# Nanobody mutations at the interface with a DUF2187 domain-containing protein

The target is a DUF2187 domain-containing protein from Lactobacillaceae.

Target sequence: MAKTDEEQAAKYHVGDVLLAPAYGNLEKPFTGKVEKVYDNALLVEIIENDPADQPAVNEMNHRGVVRMADVEVIQEAPAEKE

Starting nanobody, numbered sequentially along the chain: QVQLVESGGGLVQAGGSLRLSCTASGRTDNIYLMAWFRQAPGKERDRVSAIILSSGITWYHDSVKGRFTISRDNAKNTVYLQMNSLKPEDTAVYYCAAKEWNPATRTLGYRYWGQGTQVTVSS

Predicted structure:
């Protein structure tokens, strides 16, 4: 049975790092850092992208909404002191 | 097609170390992440560690954090899992997996899996 939306959202946290598929004007997968968790989606900051996608990433202001079903969380690296 | 070959498993006493290797061959240009999973008898397969191949950003399950280190050698299409301070609870079959970007379907998925390598930690 599929998990409920609330159960799926509980698996994700602000600050998680994830690998996401391309969407919109992007052509390649990218690395995102979770800024907000919705029911079935995540708002992420794009923190690493293919150089060919850089103009599109800049137009998106380094932000995207990705579906939880499409991503895999890679846990955040230790925070830098800044 | 991509083939994943693991090596480095074996029997080791608690407190010991092992280094697992996984080499990818074939068309690897759409592989974006490699990961190690493990499965003990009667348990589900769990992800142990992962590395994003372009950036080297790594992930560790809490149960192995500080003891295991994942790394990669781009020239050899190989990832390694250095397992230190091994505990009997680490006993499992360890699988290498590769997450592939499919540009035609615009999906990422763990499409390729190794055959598994047994790690046994005795007390």
């Amino acid at each position: 049975m599929a998990k409920t939306d609330e159960e799926q959202a509980a698996k994700y946290h602000v600050g998680d790092v994830l690998l996401a598929p391309a969407y919109g004007n992007l052509e390649k997968p990218f690395t995102g850092k979770v800024e907000k968790v919705y029911d079935n989606a995540l708002l992420v900051e794009i923190i690493e992208n293919d150089p060919a996608d850089q103009p599109a990433v800049n137009e998106m202001n380094h932000r995207g909404v990705v579906r939880m079903a499409d991503v895999e969380v890679i846990q955040e690296a230790p925070a830098e002191k800044e | 097609q991509v083939q994943l070959v693991e090596s480095g498993g074996g029997l080791v006493q608690a407190g010991g170390s092992l280094r697992l290797s996984c080499t990818a061959s074939g068309r690897t240009d759409n592989i974006y992440l490699m990961a190690w999973f493990r499965q003990a008898p009667g348990k589900e397969r769990d992800r142990v560690s992962a590395i994003i191949l372009s950036s080297g950003i790594t992930w560790y399950h809490d149960s192995v954090k500080g003891r295991f280190t994942i790394s990669r050698d781009n020239a050899k299409n190989t990832v390694y899992l250095q397992m230190n301070s091994l505990k009997p609870e680490d006993t499992a079959v360890y699988y290498c997996a590769a997450k592939e970007w499919n540009p035609a379907t615009r999906t990422l998925g763990y499409r390729y899996w190794g055959q598994g390598t047994q790690v046994t930690v005795s007390s």

All structures and effects described here are computed predictions for the binding interface, not measurements.

## CDR1 and CDR2 near target Ile74

In round 1, the CDR1 mutation Leu33Lys is predicted to bind far worse than the starting nanobody, the initial parent sequence. Binder Leu33 rests against target Leu19 and Ile74, and with lysine no reliable complex is modelled. A charge is probably hard to accommodate between these hydrophobic side chains.

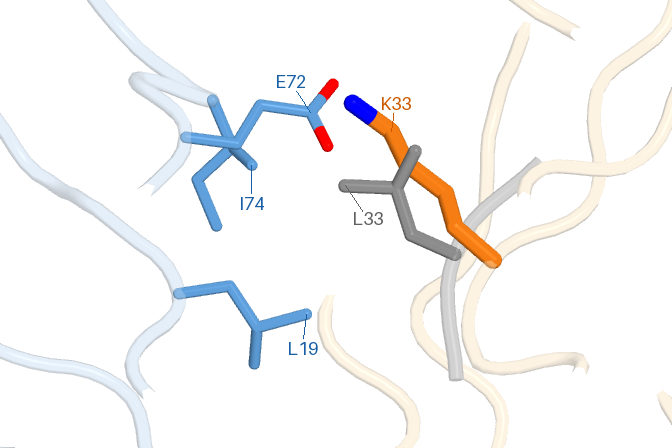
Leu33Lys near target Leu19, Glu72 and Ile74, with the old side chain in gray, the new one in orange and target residues in blue. Throughout, dashed lines are the polar contacts of just the one model drawn; the text counts only contacts that most of the models share.

Round 2 tries Leu33Trp, a poorer predicted binder that also lacks a reliable placement on the target. Tryptophan is largely hydrophobic, but its double ring may be too big for the space beside target Leu19 and Ile74.

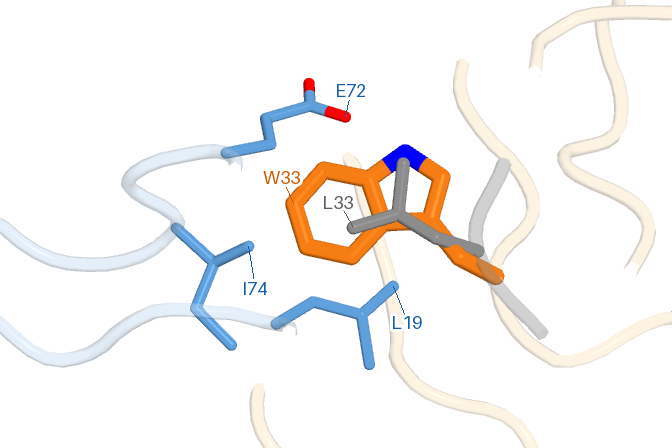
Leu33Trp with target Leu19, Glu72 and Ile74.

The CDR2 mutation Ile52Asn, in round 3, is predicted to bind better. Both side chains touch target Ile74. Elsewhere, binder Ile57 gains contact with target Gln75 and binder Lys65 forms a salt bridge with target Glu76, while binder Ser54 loses its hydrogen bond to target Glu48. The polar residue may let the loop settle differently, and this variant becomes the parent sequence.

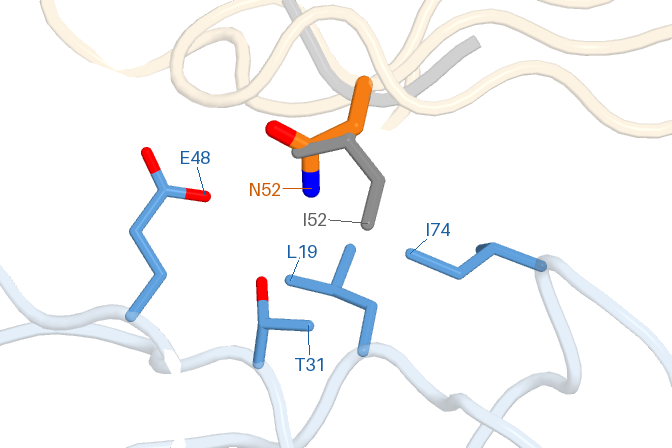
Ile52Asn with target Leu19, Thr31, Glu48 and Ile74.

## The surface around target Glu72 and Pro29

Round 4 combines Tyr32Gly, Thr58Ala, Lys99Tyr and Tyr110Asp, with a strongly negative predicted effect. In the parent sequence, binder Tyr32 lies against target Pro29 and binder Thr58 grazes target Ile74. In CDR3, Lys99 forms a salt bridge and Tyr110 a hydrogen bond with target Glu72. The variant has no dependable binding geometry, and the loss cannot be assigned to any one mutation.

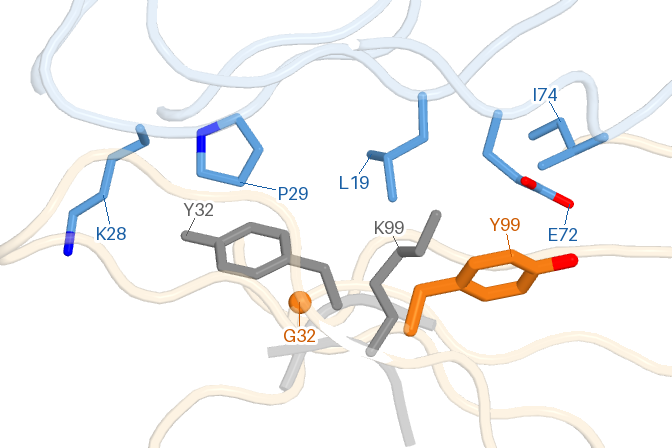
Lys99Tyr and Tyr32Gly with target Leu19, Pro29, Glu72 and Ile74.

With Tyr110Phe, in round 5, the nanobody is predicted to bind worse. The ring still lies against target Glu72, but the hydrogen bond disappears with the hydroxyl, and binder Leu33 loses contact with target Ile74. The hydroxyl therefore seems useful beside this carboxylate.

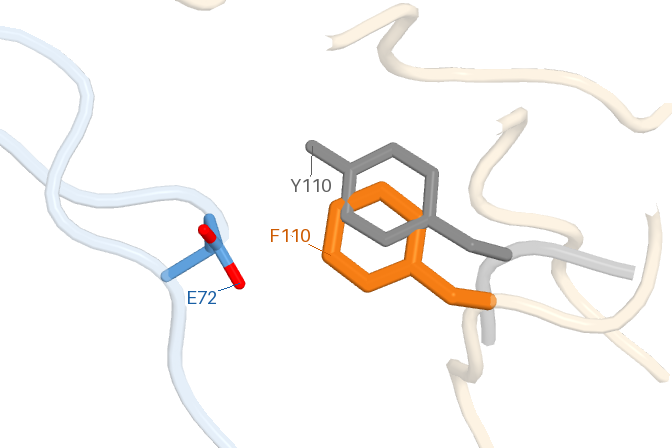
Tyr110Phe with target Glu72.

For Leu33Ser in round 6, the predicted effect is negative. Serine trades leucine's packing against target Leu19, Glu72 and Ile74 for a hydrogen bond to Glu72, and binder Lys99 replaces Tyr110 in packing against that glutamate. The new bond apparently does not make up for the lost hydrophobic contact.

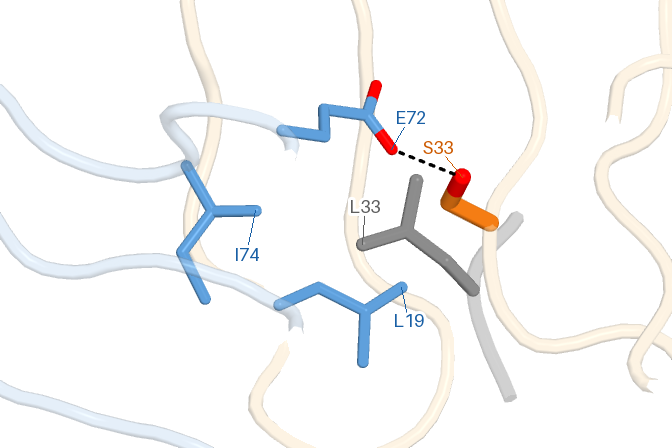
Leu33Ser with target Leu19, Glu72 and Ile74.

Round 7 introduces Ser54His, Trp59Glu, Arg106Phe and Leu108Trp, giving a much poorer predicted binder. In the parent sequence, binder Ser54 only brushes target Glu48, but Trp59 covers target Ile74, Arg106 hydrogen-bonds to the backbone of target Ala22, Gly24 and Leu26, and Leu108 nestles against target Leu19, Ala20, Pro21 and Pro29. No credible complex emerges. Added charge, lost hydrogen bonds and crowding could each contribute.

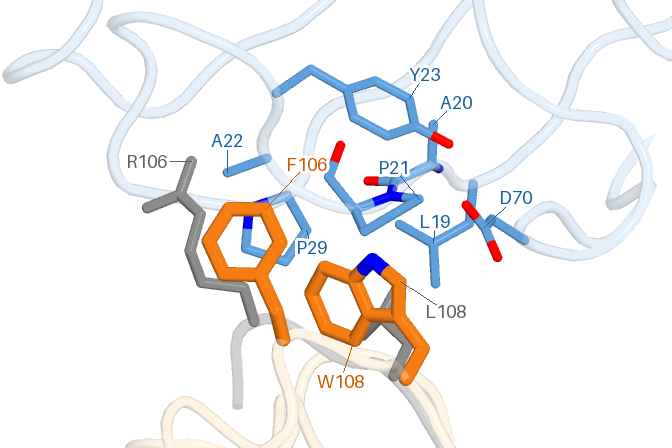
Leu108Trp and Arg106Phe laid onto the earlier design's pose, with target Leu19, Pro21, Ala22 and Pro29.

Lys99His, in round 8, leaves predicted binding about the same. Histidine gives up the salt bridge with target Glu72 and only skims that residue and Leu19, while binder Leu33 loses its contact with target Leu19. The salt bridge appears dispensable, and the parent sequence keeps lysine.

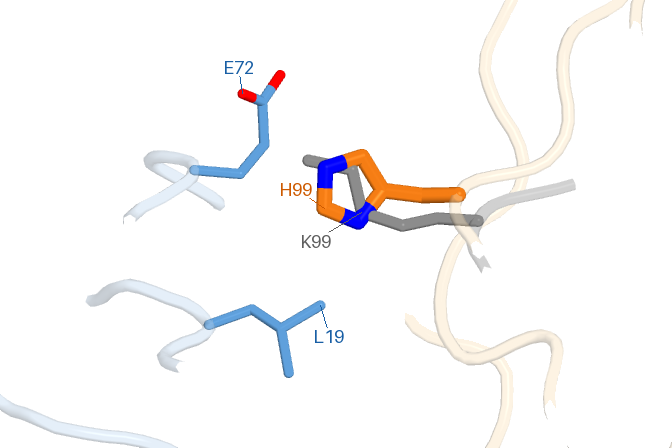
Lys99His with target Leu19 and Glu72.

## CDR1 and CDR2 facing target Pro29 and Glu48

Round 9 makes Tyr32Ala, Asn52Thr, Leu53Ile and Ser55Gly together, and the variant is predicted to bind worse. Ala32 loses tyrosine's contact with target Pro29 and scarcely reaches target Leu19, and binder Leu33 loses target Ile74. In CDR2, Thr52 keeps the Ile74 contact, position 53 stays without a steady partner, and the Gly55 backbone hydrogen-bonds to target Glu48. Removing the ring at position 32 is a plausible cause, though it is not isolated here.

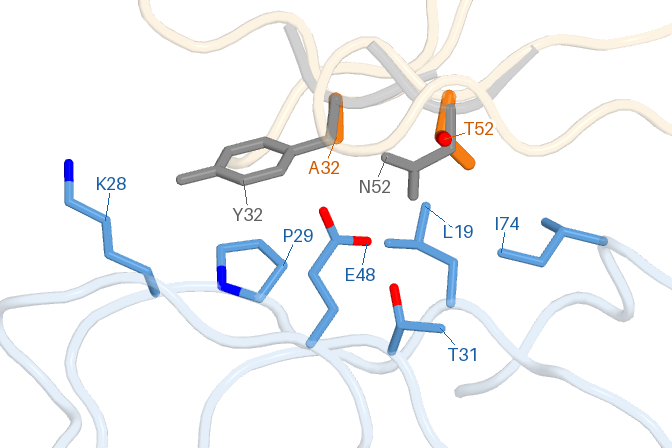
Asn52Thr and Tyr32Ala with target Leu19, Pro29, Glu48 and Ile74.

In round 10, Tyr32Leu alone is predicted to bind far worse. Leucine keeps the contact with target Pro29 and adds one with Leu19, so the contacts do not explain the drop. A flat aromatic ring may suit the proline better than a branched side chain does.

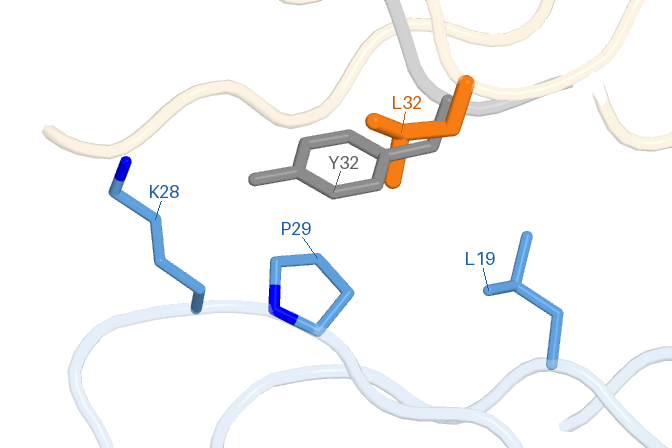
Tyr32Leu with target Leu19, Lys28 and Pro29.

The predicted effect of Ser55Tyr, in round 11, is neutral. Tyrosine leans on target Glu48, which serine hardly reaches. Extra contact at this part of CDR2 seems to offer little, and the mutation is not retained.

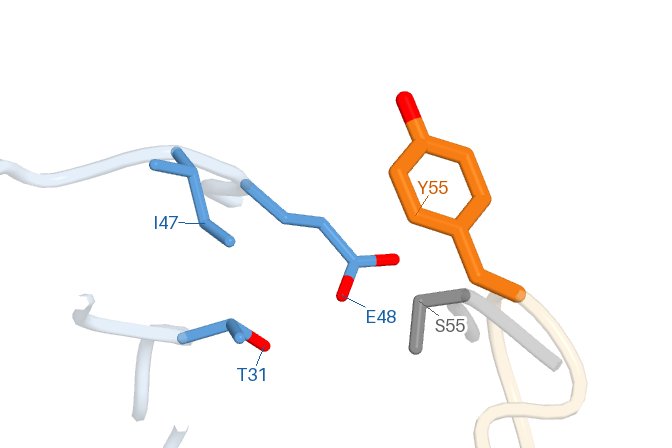
Ser55Tyr with target Thr31, Ile47 and Glu48.

## CDR3 and CDR2 along the target strands

Round 12 tests Lys99Tyr by itself, and the predicted effect is positive. The salt bridge with target Glu72 gives way to ring packing against both Leu19 and Glu72, although binder Ile57 loses contact with target Ile74. Covering this partly hydrophobic surface seems more useful than pairing charges. The mutation, also present in the poorly predicted round 4 variant, now enters the parent sequence.

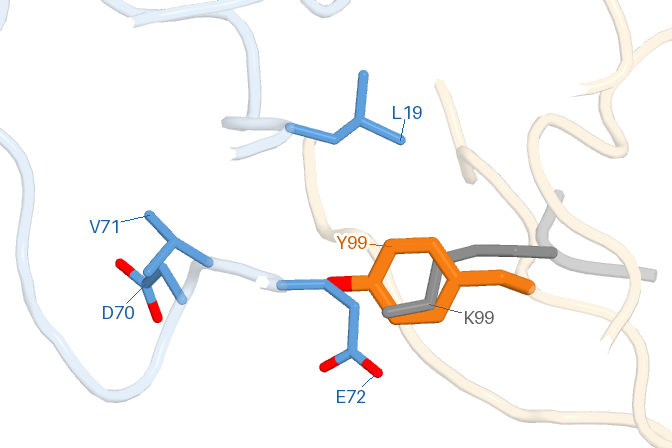
Lys99Tyr with target Leu19, Asp70, Val71 and Glu72.

Tyr110Lys, in round 13, is a far poorer predicted binder. Tyrosine's packing and hydrogen bond with target Glu72 are removed, and the nanobody can no longer be placed reliably. Although lysine complements the glutamate's charge, it apparently cannot stand in for a rigid ring carrying a hydroxyl.

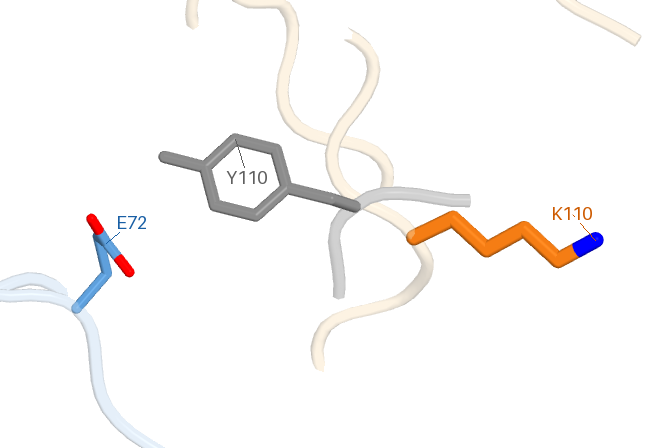
Tyr110Lys with target Glu72.

In round 14, Asn52Thr is predicted to bind about as well as the parent sequence. Threonine sits more firmly against target Ile74, binder Ile57 regains that residue, and binder Ser55 hydrogen-bonds to target Glu48, while binder Tyr32 loses a contact with target Leu19. Either small polar residue seems acceptable, and asparagine stays.

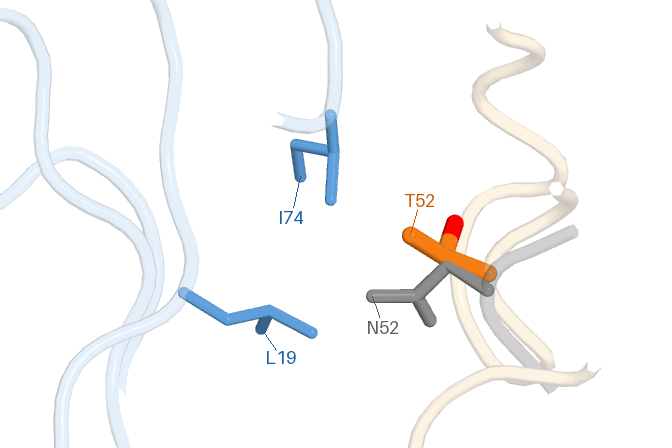
Asn52Thr with target Leu19 and Ile74.

Round 15 combines Leu53Ile, Ser55Gly, Tyr99Val and Ala104Asp, producing a better predicted binder. None of Ile53, Gly55 and Asp104 contacts the target consistently, and Val99 meets target Leu19 and Glu72 more lightly than tyrosine does. Elsewhere, binder Asn52 and Ser54 gain hydrogen bonds to target Glu48. Framework Arg47 gains one to the backbone of target Ile74 but loses its salt bridge and packing with Glu72, and binder Leu33 loses target Leu19. The benefit may be indirect, through loop positioning, and no single mutation can be credited. All four pass into the parent sequence.

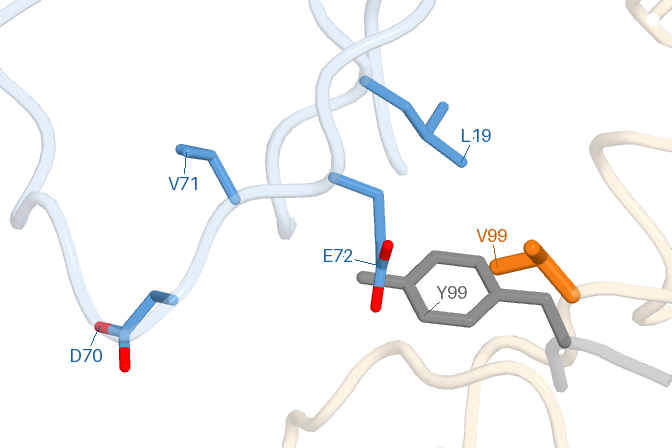
Tyr99Val with target Leu19, Asp70, Val71 and Glu72.

## CDR1 beside target Leu19

Leu33Phe, in round 16, makes no appreciable difference to predicted binding. Leucine now touches only target Ile74, whereas phenylalanine also reaches Leu19 and Glu72, and binder Trp59 gains contact with target Glu76. The site appears to accept a single hydrophobic ring without benefiting from it, so leucine remains.

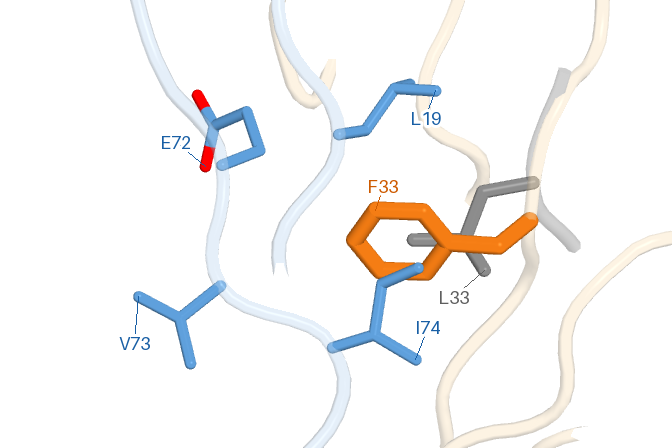
Leu33Phe with target Leu19, Glu72, Val73 and Ile74.

Round 17 makes Tyr32Ile, which is predicted to bind worse. Isoleucine contacts target Leu19 and Pro29, as tyrosine does in this parent sequence. Binder Leu33 regains Leu19, but binder Leu108 loses Pro29, suggesting that the branched residue disturbs the packing around the proline.

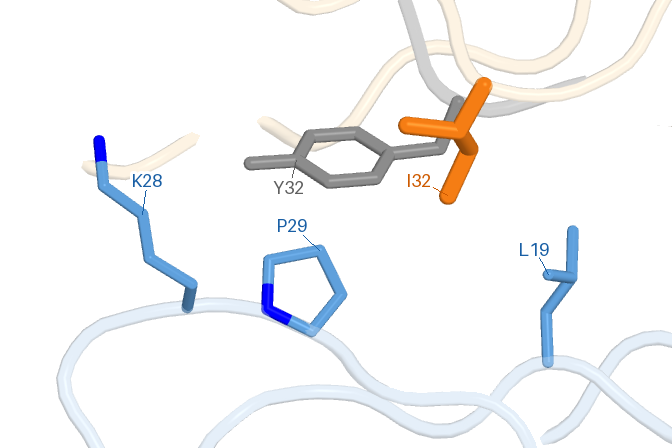
Tyr32Ile with target Leu19, Lys28 and Pro29.

The predicted effect of Tyr32Val, in round 18, is negative. The shorter valine makes only marginal contact with target Leu19 and Pro29. Again binder Leu33 picks up Leu19 while binder Leu108 loses Pro29, consistent with a preference for a ring at position 32.

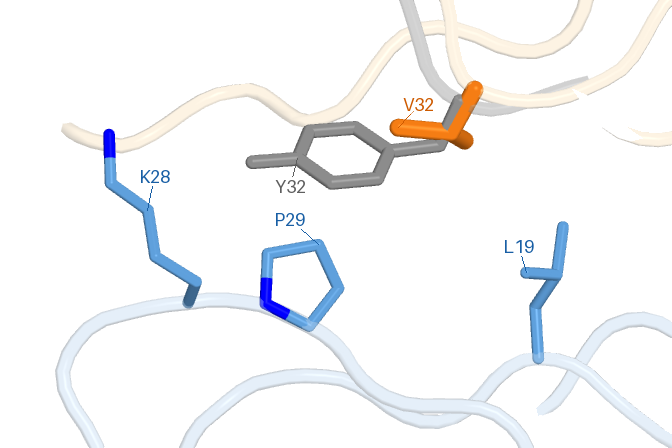
Tyr32Val with target Leu19, Lys28 and Pro29.

With Tyr32Phe, in round 19, predicted binding is essentially unchanged. Phenylalanine preserves the contacts with target Leu19 and Pro29, implying that the ring matters here and the hydroxyl does not. The parent sequence keeps tyrosine.

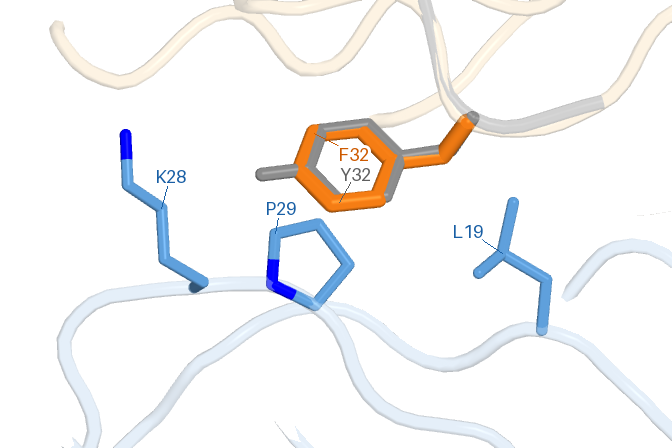
Tyr32Phe with target Leu19, Lys28 and Pro29.

## The complete interface

The best design is the round 15 variant, which differs from the start by Ile52Asn, Leu53Ile, Ser55Gly, Lys99Val and Ala104Asp. It is predicted to bind far better than the starting nanobody, and its interface is modelled with confidence.

Final sequence: QVQLVESGGGLVQAGGSLRLSCTASGRTDNIYLMAWFRQAPGKERDRVSAINISGGITWYHDSVKGRFTISRDNAKNTVYLQMNSLKPEDTAVYYCAAVEWNPDTRTLGYRYWGQGTQVTVSS

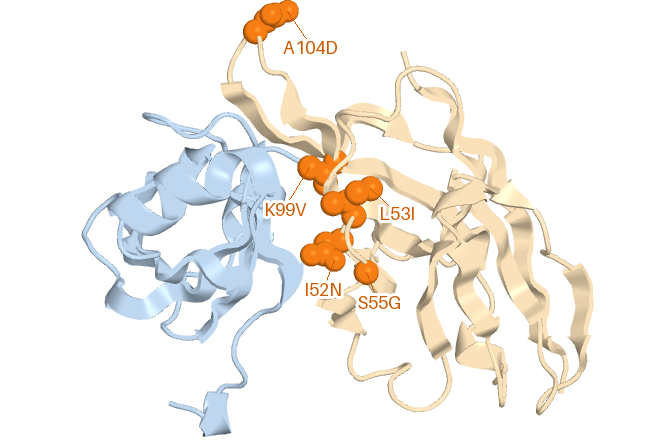
The final complex, with the target in pale blue, the binder in pale orange and side chains that differ from the start as orange spheres.

The predictions favor hydrophobic coverage of target Leu19, Pro29 and Ile74. Binder position 32 does best with tyrosine or phenylalanine, and position 33 with leucine or phenylalanine. Binder Trp101 and Leu108 cover the target's Pro21 and Pro29, Arg106 hydrogen-bonds to the Ala22 backbone, and Ile57 and Trp59 cover Ile74 and Gln75. None of these five is mutated alone, so their roles are inferred mainly from the structures.

Near the target's acidic residues, the predictions favor neutral side chains. Tyrosine is preferred at binder position 110, against target Glu72, although the final model shows its packing without the earlier hydrogen bond. Position 52 suits a small polar residue, and Asn52 joins Ser54 in hydrogen bonding to target Glu48. Position 99 needs no salt bridge: tyrosine is favorable alone, and valine is compatible with the best combination. Framework Arg47 adds hydrogen bonds to the backbone of target Val73 and Ile74.

The predictions argue against aliphatic residues at binder position 32, against lysine, serine or tryptophan at 33, and against phenylalanine or lysine at 110. Added contacts or a complementary charge do not by themselves make a better predicted binder.